# Side-chain swaps in a minibinder against a DUF6565 domain-containing protein

Target, a DUF6565 domain-containing protein from Pontibacter: MKKLKIALSVLFLISLVSTSQAQSQSQLEKDLAELRSWMRTRSVQADSVIKNEWPNVKKEYKNLTYSLDGQTKKLSEKSKAEYTDIKQQYQEWEAENEKVETVDLDGHELERWERTMTGTTKIDKIKAAKLRDAYISLLDYTREQRRNWSLRDWEYAEFVFGELNARKADVFGELTNSDKIKIAALQVEFATLKKSREAKDAYDNRRKAN

Starting binder: SEEERRARLRSNRKELIFLLQILGELEQVGRDSVESAETGTNPEGVLTPDELRALIRVYRAFAGFAARVYAEIQADQ

Folding the sequences together gives this model.
Amino acid sequence: MKKLKIALSVLFLISLVSTSQAQSQSQLEKDLAELRSWMRTRSVQADSVIKNEWPNVKKEYKNLTYSLDGQTKKLSEKSKAEYTDIKQQYQEWEAENEKVETVDLDGHELERWERTMTGTTKIDKIKAAKLRDAYISLLDYTREQRRNWSLRDWEYAEFVFGELNARKADVFGELTNSDKIKIAALQVEFATLKKSREAKDAYDNRRKAN
Amino acid sequence: SEEERRARLRSNRKELIFLLQILGELEQVGRDSVESAETGTNPEGVLTPDELRALIRVYRAFAGFAARVYAEIQADQ
Repeated sequence: MKKLKIALSVLFLISLVSTSQAQSQSQLEKDLAELRSWMRTRSVQADSVIKNEWPNVKKEYKNLTYSLDGQTKKLSEKSKAEYTDIKQQYQEWEAENEKVETVDLDGHELERWERTMTGTTKIDKIKAAKLRDAYISLLDYTREQRRNWSLRDWEYAEFVFGELNARKADVFGELTNSDKIKIAALQVEFATLKKSREAKDAYDNRRKAN
Repeated sequence: SEEERRARLRSNRKELIFLLQILGELEQVGRDSVESAETGTNPEGVLTPDELRALIRVYRAFAGFAARVYAEIQADQ
């Protein structure tokens, strides 16, 4: 008991003599306090308000975190943990408010796409040893069918591709080097095919406008 | 419109992050291969000549695609 109280007193006194670092931490602590107040204010608002004002919420967050992001290592351990928690909560809002309208997909149709593209409706259970084959199947189907796909079809295909990417992240350490490299090649190919469709749509829209 | 520009910017930033994540994963594969070869502790981690050639092809494809995505981001900022 006495040794602990003496140790805490010494640590407190050492903290008081570190004026230069205390001043720097004090400014960052004020920046963090401002961010905390902002998060509290925004977190009590209804989801519909946040969604409607999402562009402003993003701007406010970027402004409030600019200084903190550059100097996170200078924060106390308690303040670092709080900043991390605030960033995680913001990331959850970003994920929710950046969702494409296509998330409202029909569940029965999605299961048909999952089965057709990958061979299963349980993509989150695909074994690591079979994940490469699921990606190959998805790309084979995409190459064959993409020229006939509507925008809605692409929304289903992109969702299924995203499910494979999430599964890859979950089992990455179990993948062989050959499979990691092959899957990366297939991921680039899918992104390229998606980008080619976007370029075609832009060209077609210009023709209609003329 | 401004909303269409913001949407493109959001989409291309997500795409760039996705591409950079894949490149980081492949970089770790390469680093682990060098470490395995130097230490001799994990011979299965050493890239074969075929795997190395495949990796180089993926890097070339990523570089070309990432440059296009980055240019679109810069044009929309």

All structures and outcomes described here were predicted by a model and have not been verified by experiment.

## Step 1: arginine 6 to tryptophan, leucine 26 to tyrosine

In the starting binder, the first baseline, Arg6 had no steady target contact, while Leu26 rested against the target's Ile181 and Ala184. Swapping both was predicted to be strongly deleterious.

Trp6 grazed target Glu92, and Tyr26 hydrogen-bonded to the target backbone at Ile181 and Ala185, but the binder shifted and its Val29 and Leu55 lost contacts. Tyrosine may have been too bulky for this patch.

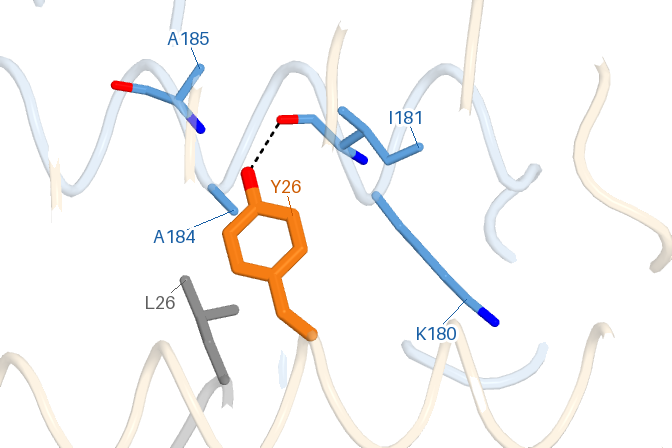
Leucine 26 to tyrosine, with the old side chain gray, the new one orange, and target Lys180, Ile181, Ala184 and Ala185 blue. Each close-up shows one of several predicted models, with close polar atoms joined by dashes; the text follows the consensus of the predictions, so the two can differ.

## Step 2: valine 29 to tyrosine, leucine 47 to tyrosine

Both original residues touched target Asn177, and Val29 also met target Lys180. The prediction for the two tyrosines was strongly deleterious. The binder could no longer be placed reliably, perhaps because one or both rings lacked room.

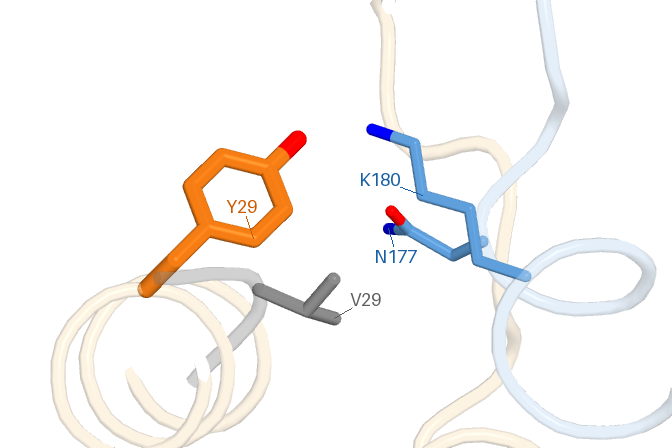
Valine 29 to tyrosine, overlaid on the earlier pose beside target Asn177 and Lys180.

## Step 3: phenylalanine 18 to alanine, glutamate 51 to histidine

Binder Phe18 lay against the target's Phe161, Asn165 and Gln187, and Glu51 against its Ser178. Together, these swaps were predicted to be deleterious.

His51 touched target Ser178 and Ile181 in a shifted pose, but Ala18 had no steady partner. Losing the broad aromatic surface was a plausible cause, though neither swap was tested alone.

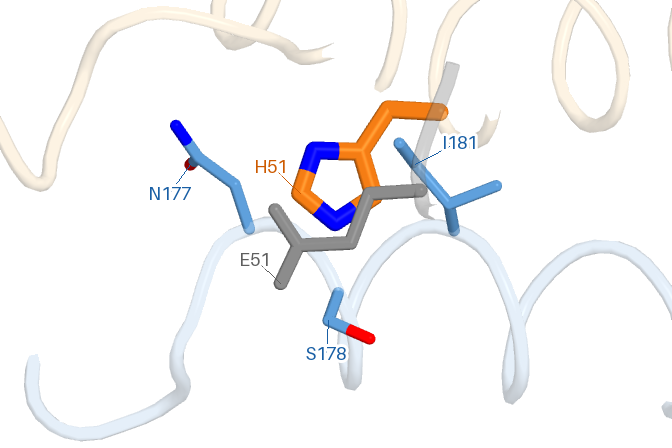
Glutamate 51 to histidine, with target Asn177, Ser178 and Ile181.

## Step 4: leucine 26 to proline, alanine 54 to arginine

Binder Leu26 covered target Ile181 and Ala184, while Ala54 only brushed that isoleucine. This pair came out as strongly deleterious in the model, and no reliable pose emerged. Proline lacks the backbone hydrogen-bond donor a helix needs, so it may have disrupted the binder's first helix.

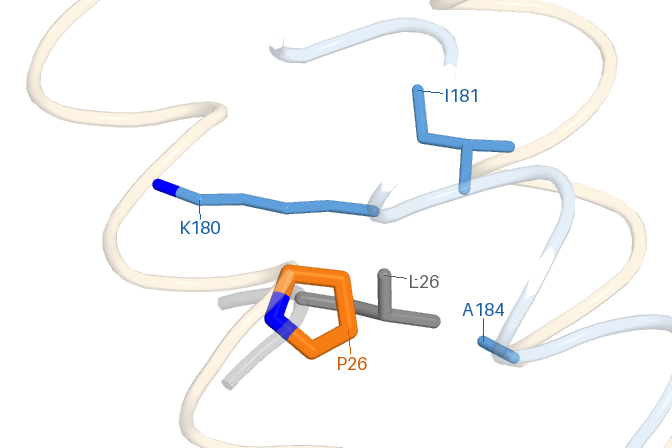
Leucine 26 to proline, overlaid on the earlier pose beside target Lys180, Ile181 and Ala184.

## Step 5: serine 11 to arginine

Binder Ser11 had no regular partner on the target. Its swap was predicted to be neutral and was not kept.

Arg11 formed a salt bridge with target Glu198. Binder Glu15 gained one with target Lys195 but also approached Glu198, so repulsion may have offset the gains.

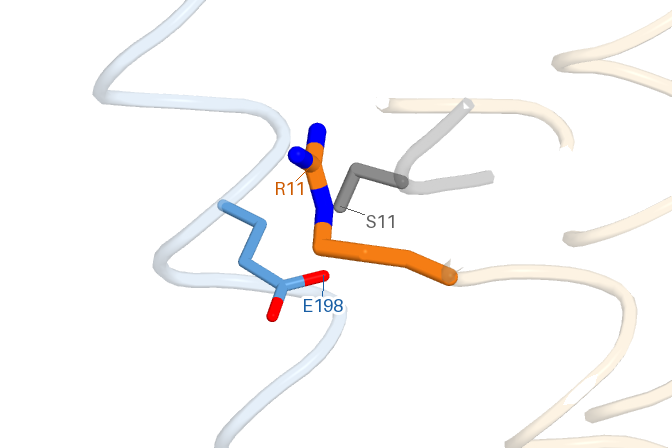
Serine 11 to arginine, with target Glu198.

## Step 6: isoleucine 22 to glutamine

Binder Ile22 nestled against target Ala184 and Gln187. This single swap was predicted to be strongly deleterious, leaving the binder's placement uncertain. A polar amide probably suited this spot poorly, since burying it means giving up hydrogen bonds to water.

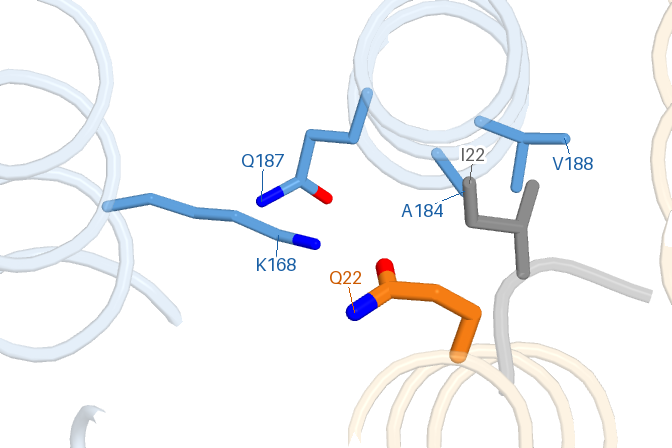
Isoleucine 22 to glutamine, with target Lys168, Ala184, Gln187 and Val188.

## Step 7: arginine 13 to lysine

Binder Arg13 made no lasting contact with the target. The predicted effect was neutral, and the baseline stood. Although the pose shifted, Lys13 kept the positive charge and likewise found no partner, which may explain why little changed.

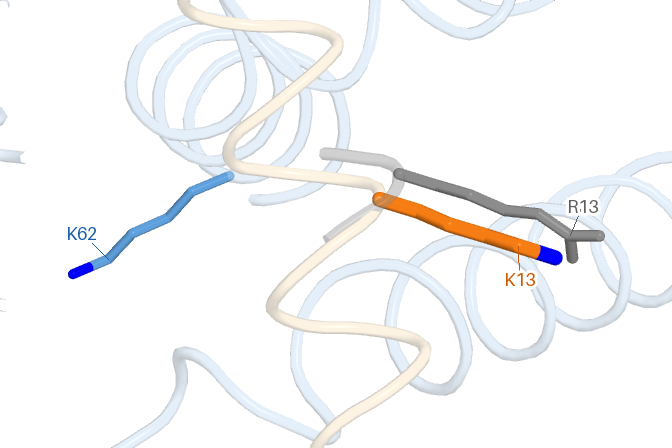
Arginine 13 to lysine, with target Lys62.

## Step 8: valine 29 to glycine, glutamate 51 to aspartate

Binder Val29 touched the target's Asn177 and Lys180, and Glu51 its Ser178. The model predicted a deleterious effect.

Gly29's backbone hydrogen-bonded to target Asn177, while Asp51 hydrogen-bonded to target Ser178 and formed a salt bridge with target Lys182. However, the binder moved, and its Gly45, Leu47 and Leu55 lost contacts. The new polar bonds apparently could not compensate.

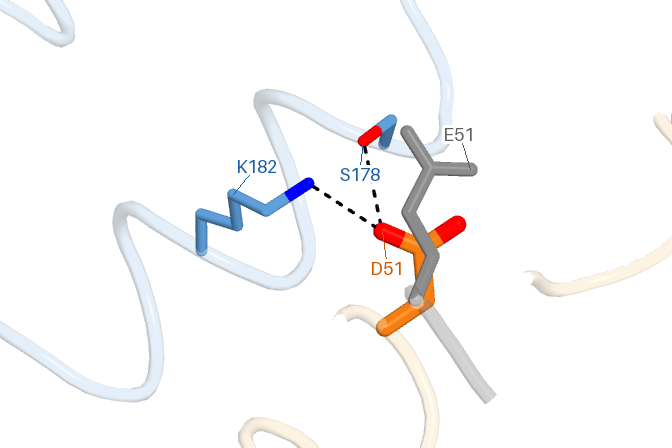
Glutamate 51 to aspartate beside target Ser178 and Lys182, with the old binder overlaid on the new pose.

## Step 9: lysine 14 to aspartate

Binder Lys14 had no steady target contact. Reversing its charge was predicted to be deleterious.

Asp14 had none either, but the pose shifted. Despite some new contacts, binder Asn12 let go of target Lys195, and the binder's loop released target Asn177. Contacts at position 14 did not explain the movement.

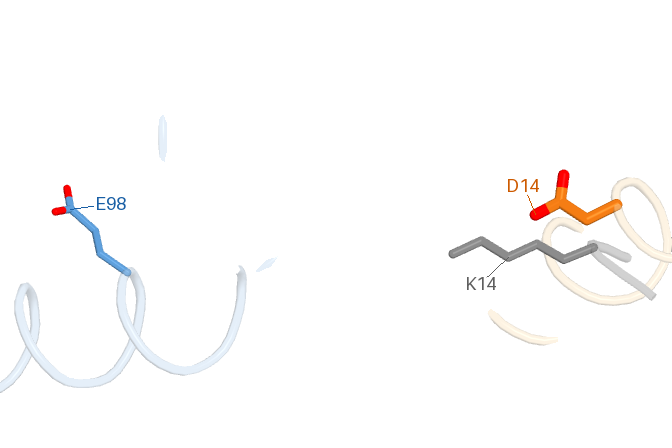
Lysine 14 to aspartate, with target Glu98.

## Step 10: glutamate 51 to leucine, leucine 55 to tyrosine

On the binder's second helix, Glu51 met target Ser178 and Leu55 met target Ile181. The prediction was neutral, so the starting design remained the baseline.

In a different pose, Leu51 touched target Ile181 while Tyr55 had no steady partner. One leucine may have stood in for the other.

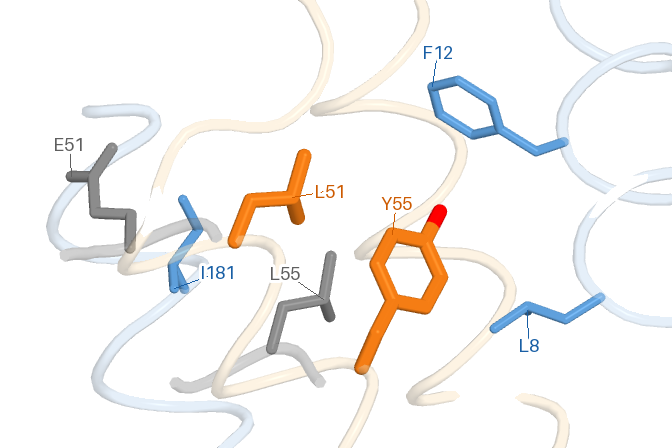
Glutamate 51 to leucine and leucine 55 to tyrosine, with target Leu8, Phe12 and Ile181 and the old binder overlaid on the new pose.

## Step 11: serine 11 to arginine, isoleucine 17 to alanine

Neither binder residue consistently touched the target. The pair was predicted to be beneficial and became the new baseline.

Arg11 again paired with target Glu198, while Ala17 stayed out of contact. Because Arg11 alone had been neutral, Ala17 seemed to matter, by itself or in combination, though the contacts did not reveal why.

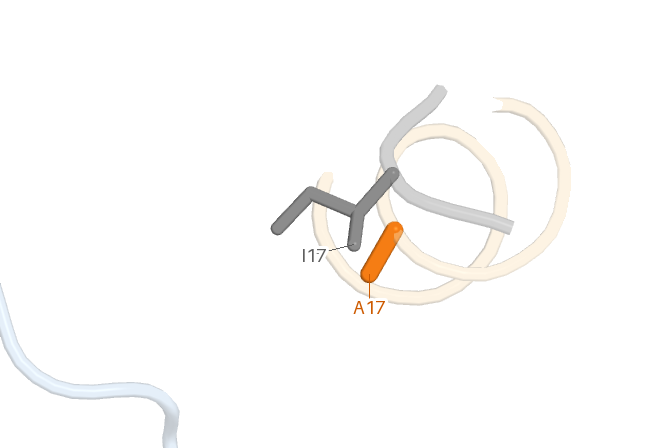
Isoleucine 17 to alanine, with no target residue close enough to draw.

## Step 12: arginine 13 to lysine, glycine 45 to lysine

Binder Arg13 lacked a steady partner, while Gly45, in the loop, hydrogen-bonded through its backbone to target Asn177. These swaps were predicted to be beneficial, and both were carried forward.

Lys45 kept the backbone bond, and Lys13 skimmed target Asn52. As the pose shifted, binder Phe62 reached target Ala184 and Gln187, though Leu26 lost target Ile181. Binder Glu15 traded target Lys195 for Lys194 and left Glu198 behind. That relief from repulsion may have helped, but neither swap could be credited alone.

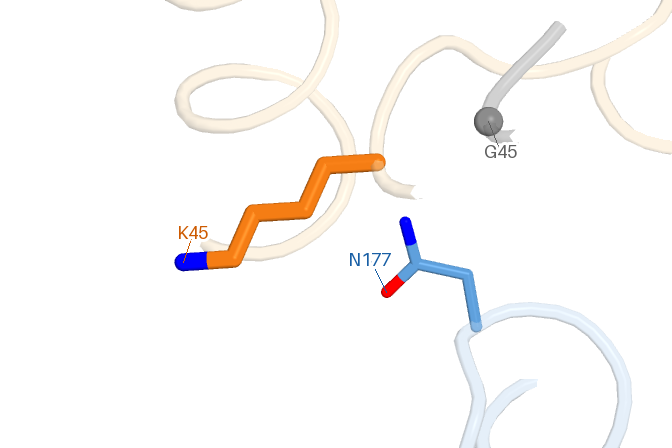
Glycine 45 to lysine, with target Asn177.

## Step 13: phenylalanine 62 to alanine

Binder Phe62 now leaned on target Ala184, Gln187 and Val188. Removing its ring was predicted to be beneficial, and Ala62 joined the baseline.

The alanine scarcely reached target Val188, but binder Ile22 settled onto that valine and Leu26 regained target Ile181. The ring had probably kept the first helix from seating well.

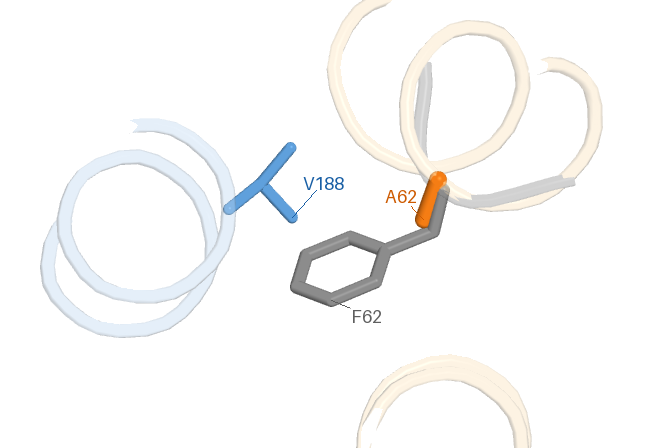
Phenylalanine 62 to alanine beside target Val188, with the old binder overlaid on the new pose.

## Step 14: leucine 20 to glutamine, glutamate 72 to glutamine

Binder Leu20 made no steady contact, whereas Glu72 formed a salt bridge with target Lys195. Predicted to be neutral, the pair was not kept. Gln20 stayed off the interface, and Gln72 hydrogen-bonded to the same lysine, suggesting that a charge was not essential there.

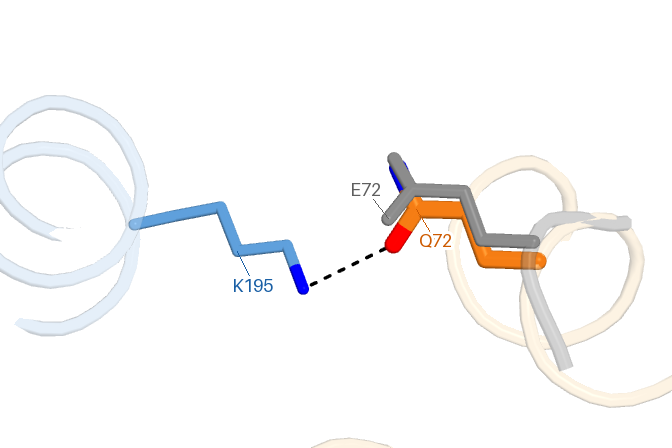
Glutamate 72 to glutamine, with target Lys195.

## Step 15: lysine 14 to aspartate, glutamate 27 to leucine

Neither binder residue had a regular target partner. The predicted outcome was neutral, leaving the baseline unchanged.

The pose shifted, but neither replacement engaged the target. Asp14 had been deleterious in step 9, so removing Glu27's negative charge may have compensated, or the newer baseline may have been more tolerant.

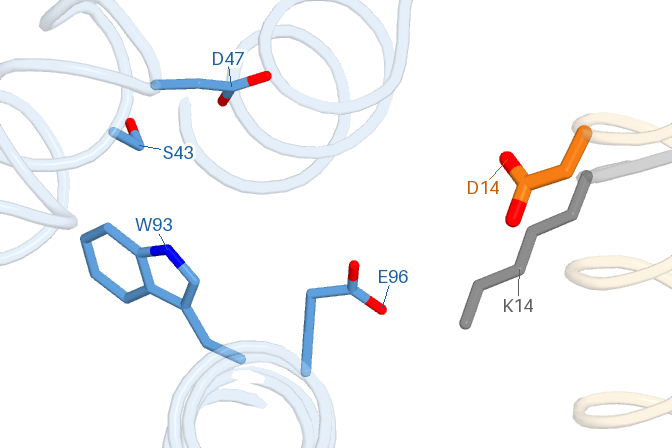
Lysine 14 to aspartate, with target Ser43, Asp47, Trp93 and Glu96.

## Step 16: isoleucine 22 to glutamate

Binder Ile22 sat against target Gln187 and Val188. Glutamate was predicted to be deleterious here and was not kept.

In a different pose, Glu22 formed a salt bridge with target Lys168 and a hydrogen bond with target Gln187, but lost target Val188. As in step 6, a polar group seemed a poor substitute for hydrophobic contact.

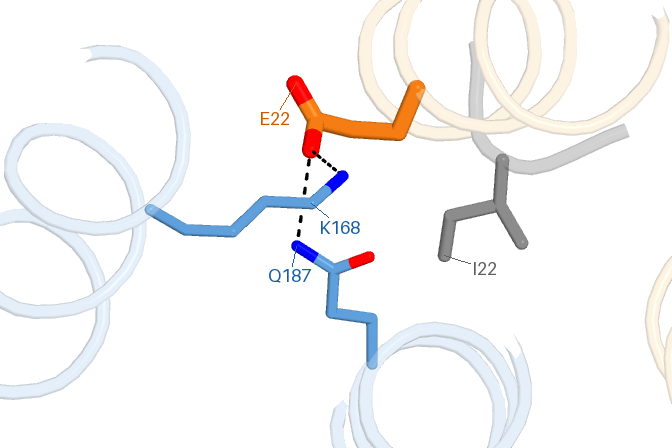
Isoleucine 22 to glutamate beside target Lys168 and Gln187, with the old binder overlaid on the new pose.

## The resulting design

The best design came from step 13 and was predicted to be far better than the start. It carried Arg11, Lys13, Ala17, Lys45 and Ala62.

Final binder: SEEERRARLRRNKKELAFLLQILGELEQVGRDSVESAETGTNPEKVLTPDELRALIRVYRAAAGFAARVYAEIQADQ

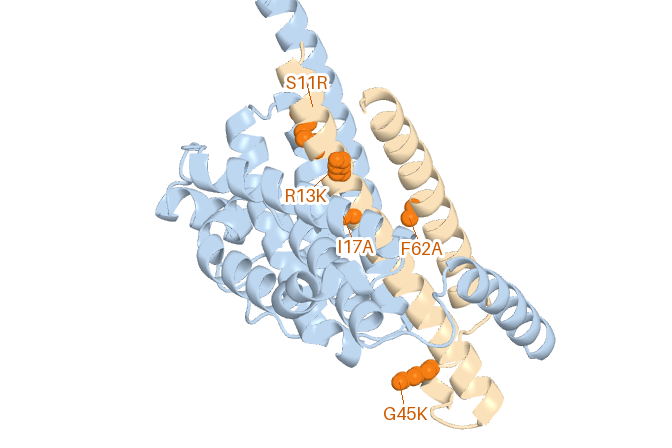
The final complex, with the target pale blue, the binder pale orange and side chains that differ from the start as orange spheres.

## What this target wants from a binder

The predictions favored a hydrophobic face along the target helix running from Asn177 to Lys195. Medium-sized aliphatic side chains supplied much of it: binder Ile22, Leu26, Val29, Leu47, Leu55 and Val58, with the clearest evidence for Ile22. Aromatic rings completed it, with binder Phe18 on target Phe161 and Gln187, and the untested Phe65 on target Ala191, Thr192 and Lys195.

Around that face, the favored design matched charges: binder Arg11, Glu15, Glu25 and Glu72 paired with target Glu198, Lys194, Lys168 and Lys195, respectively. Hydrogen bonds linked binder Asn12 to target Lys195, and the backbone of binder Lys45 to target Asn177.

The predictions preferred a small side chain at binder position 62 and disfavored polar ones at 22. Paired swaps also argued, less directly, against alanine at 18, proline or tyrosine at 26, glycine or tyrosine at 29, and tyrosine at 47. Extra polar bonds did not appear worth the loss of a snug hydrophobic fit.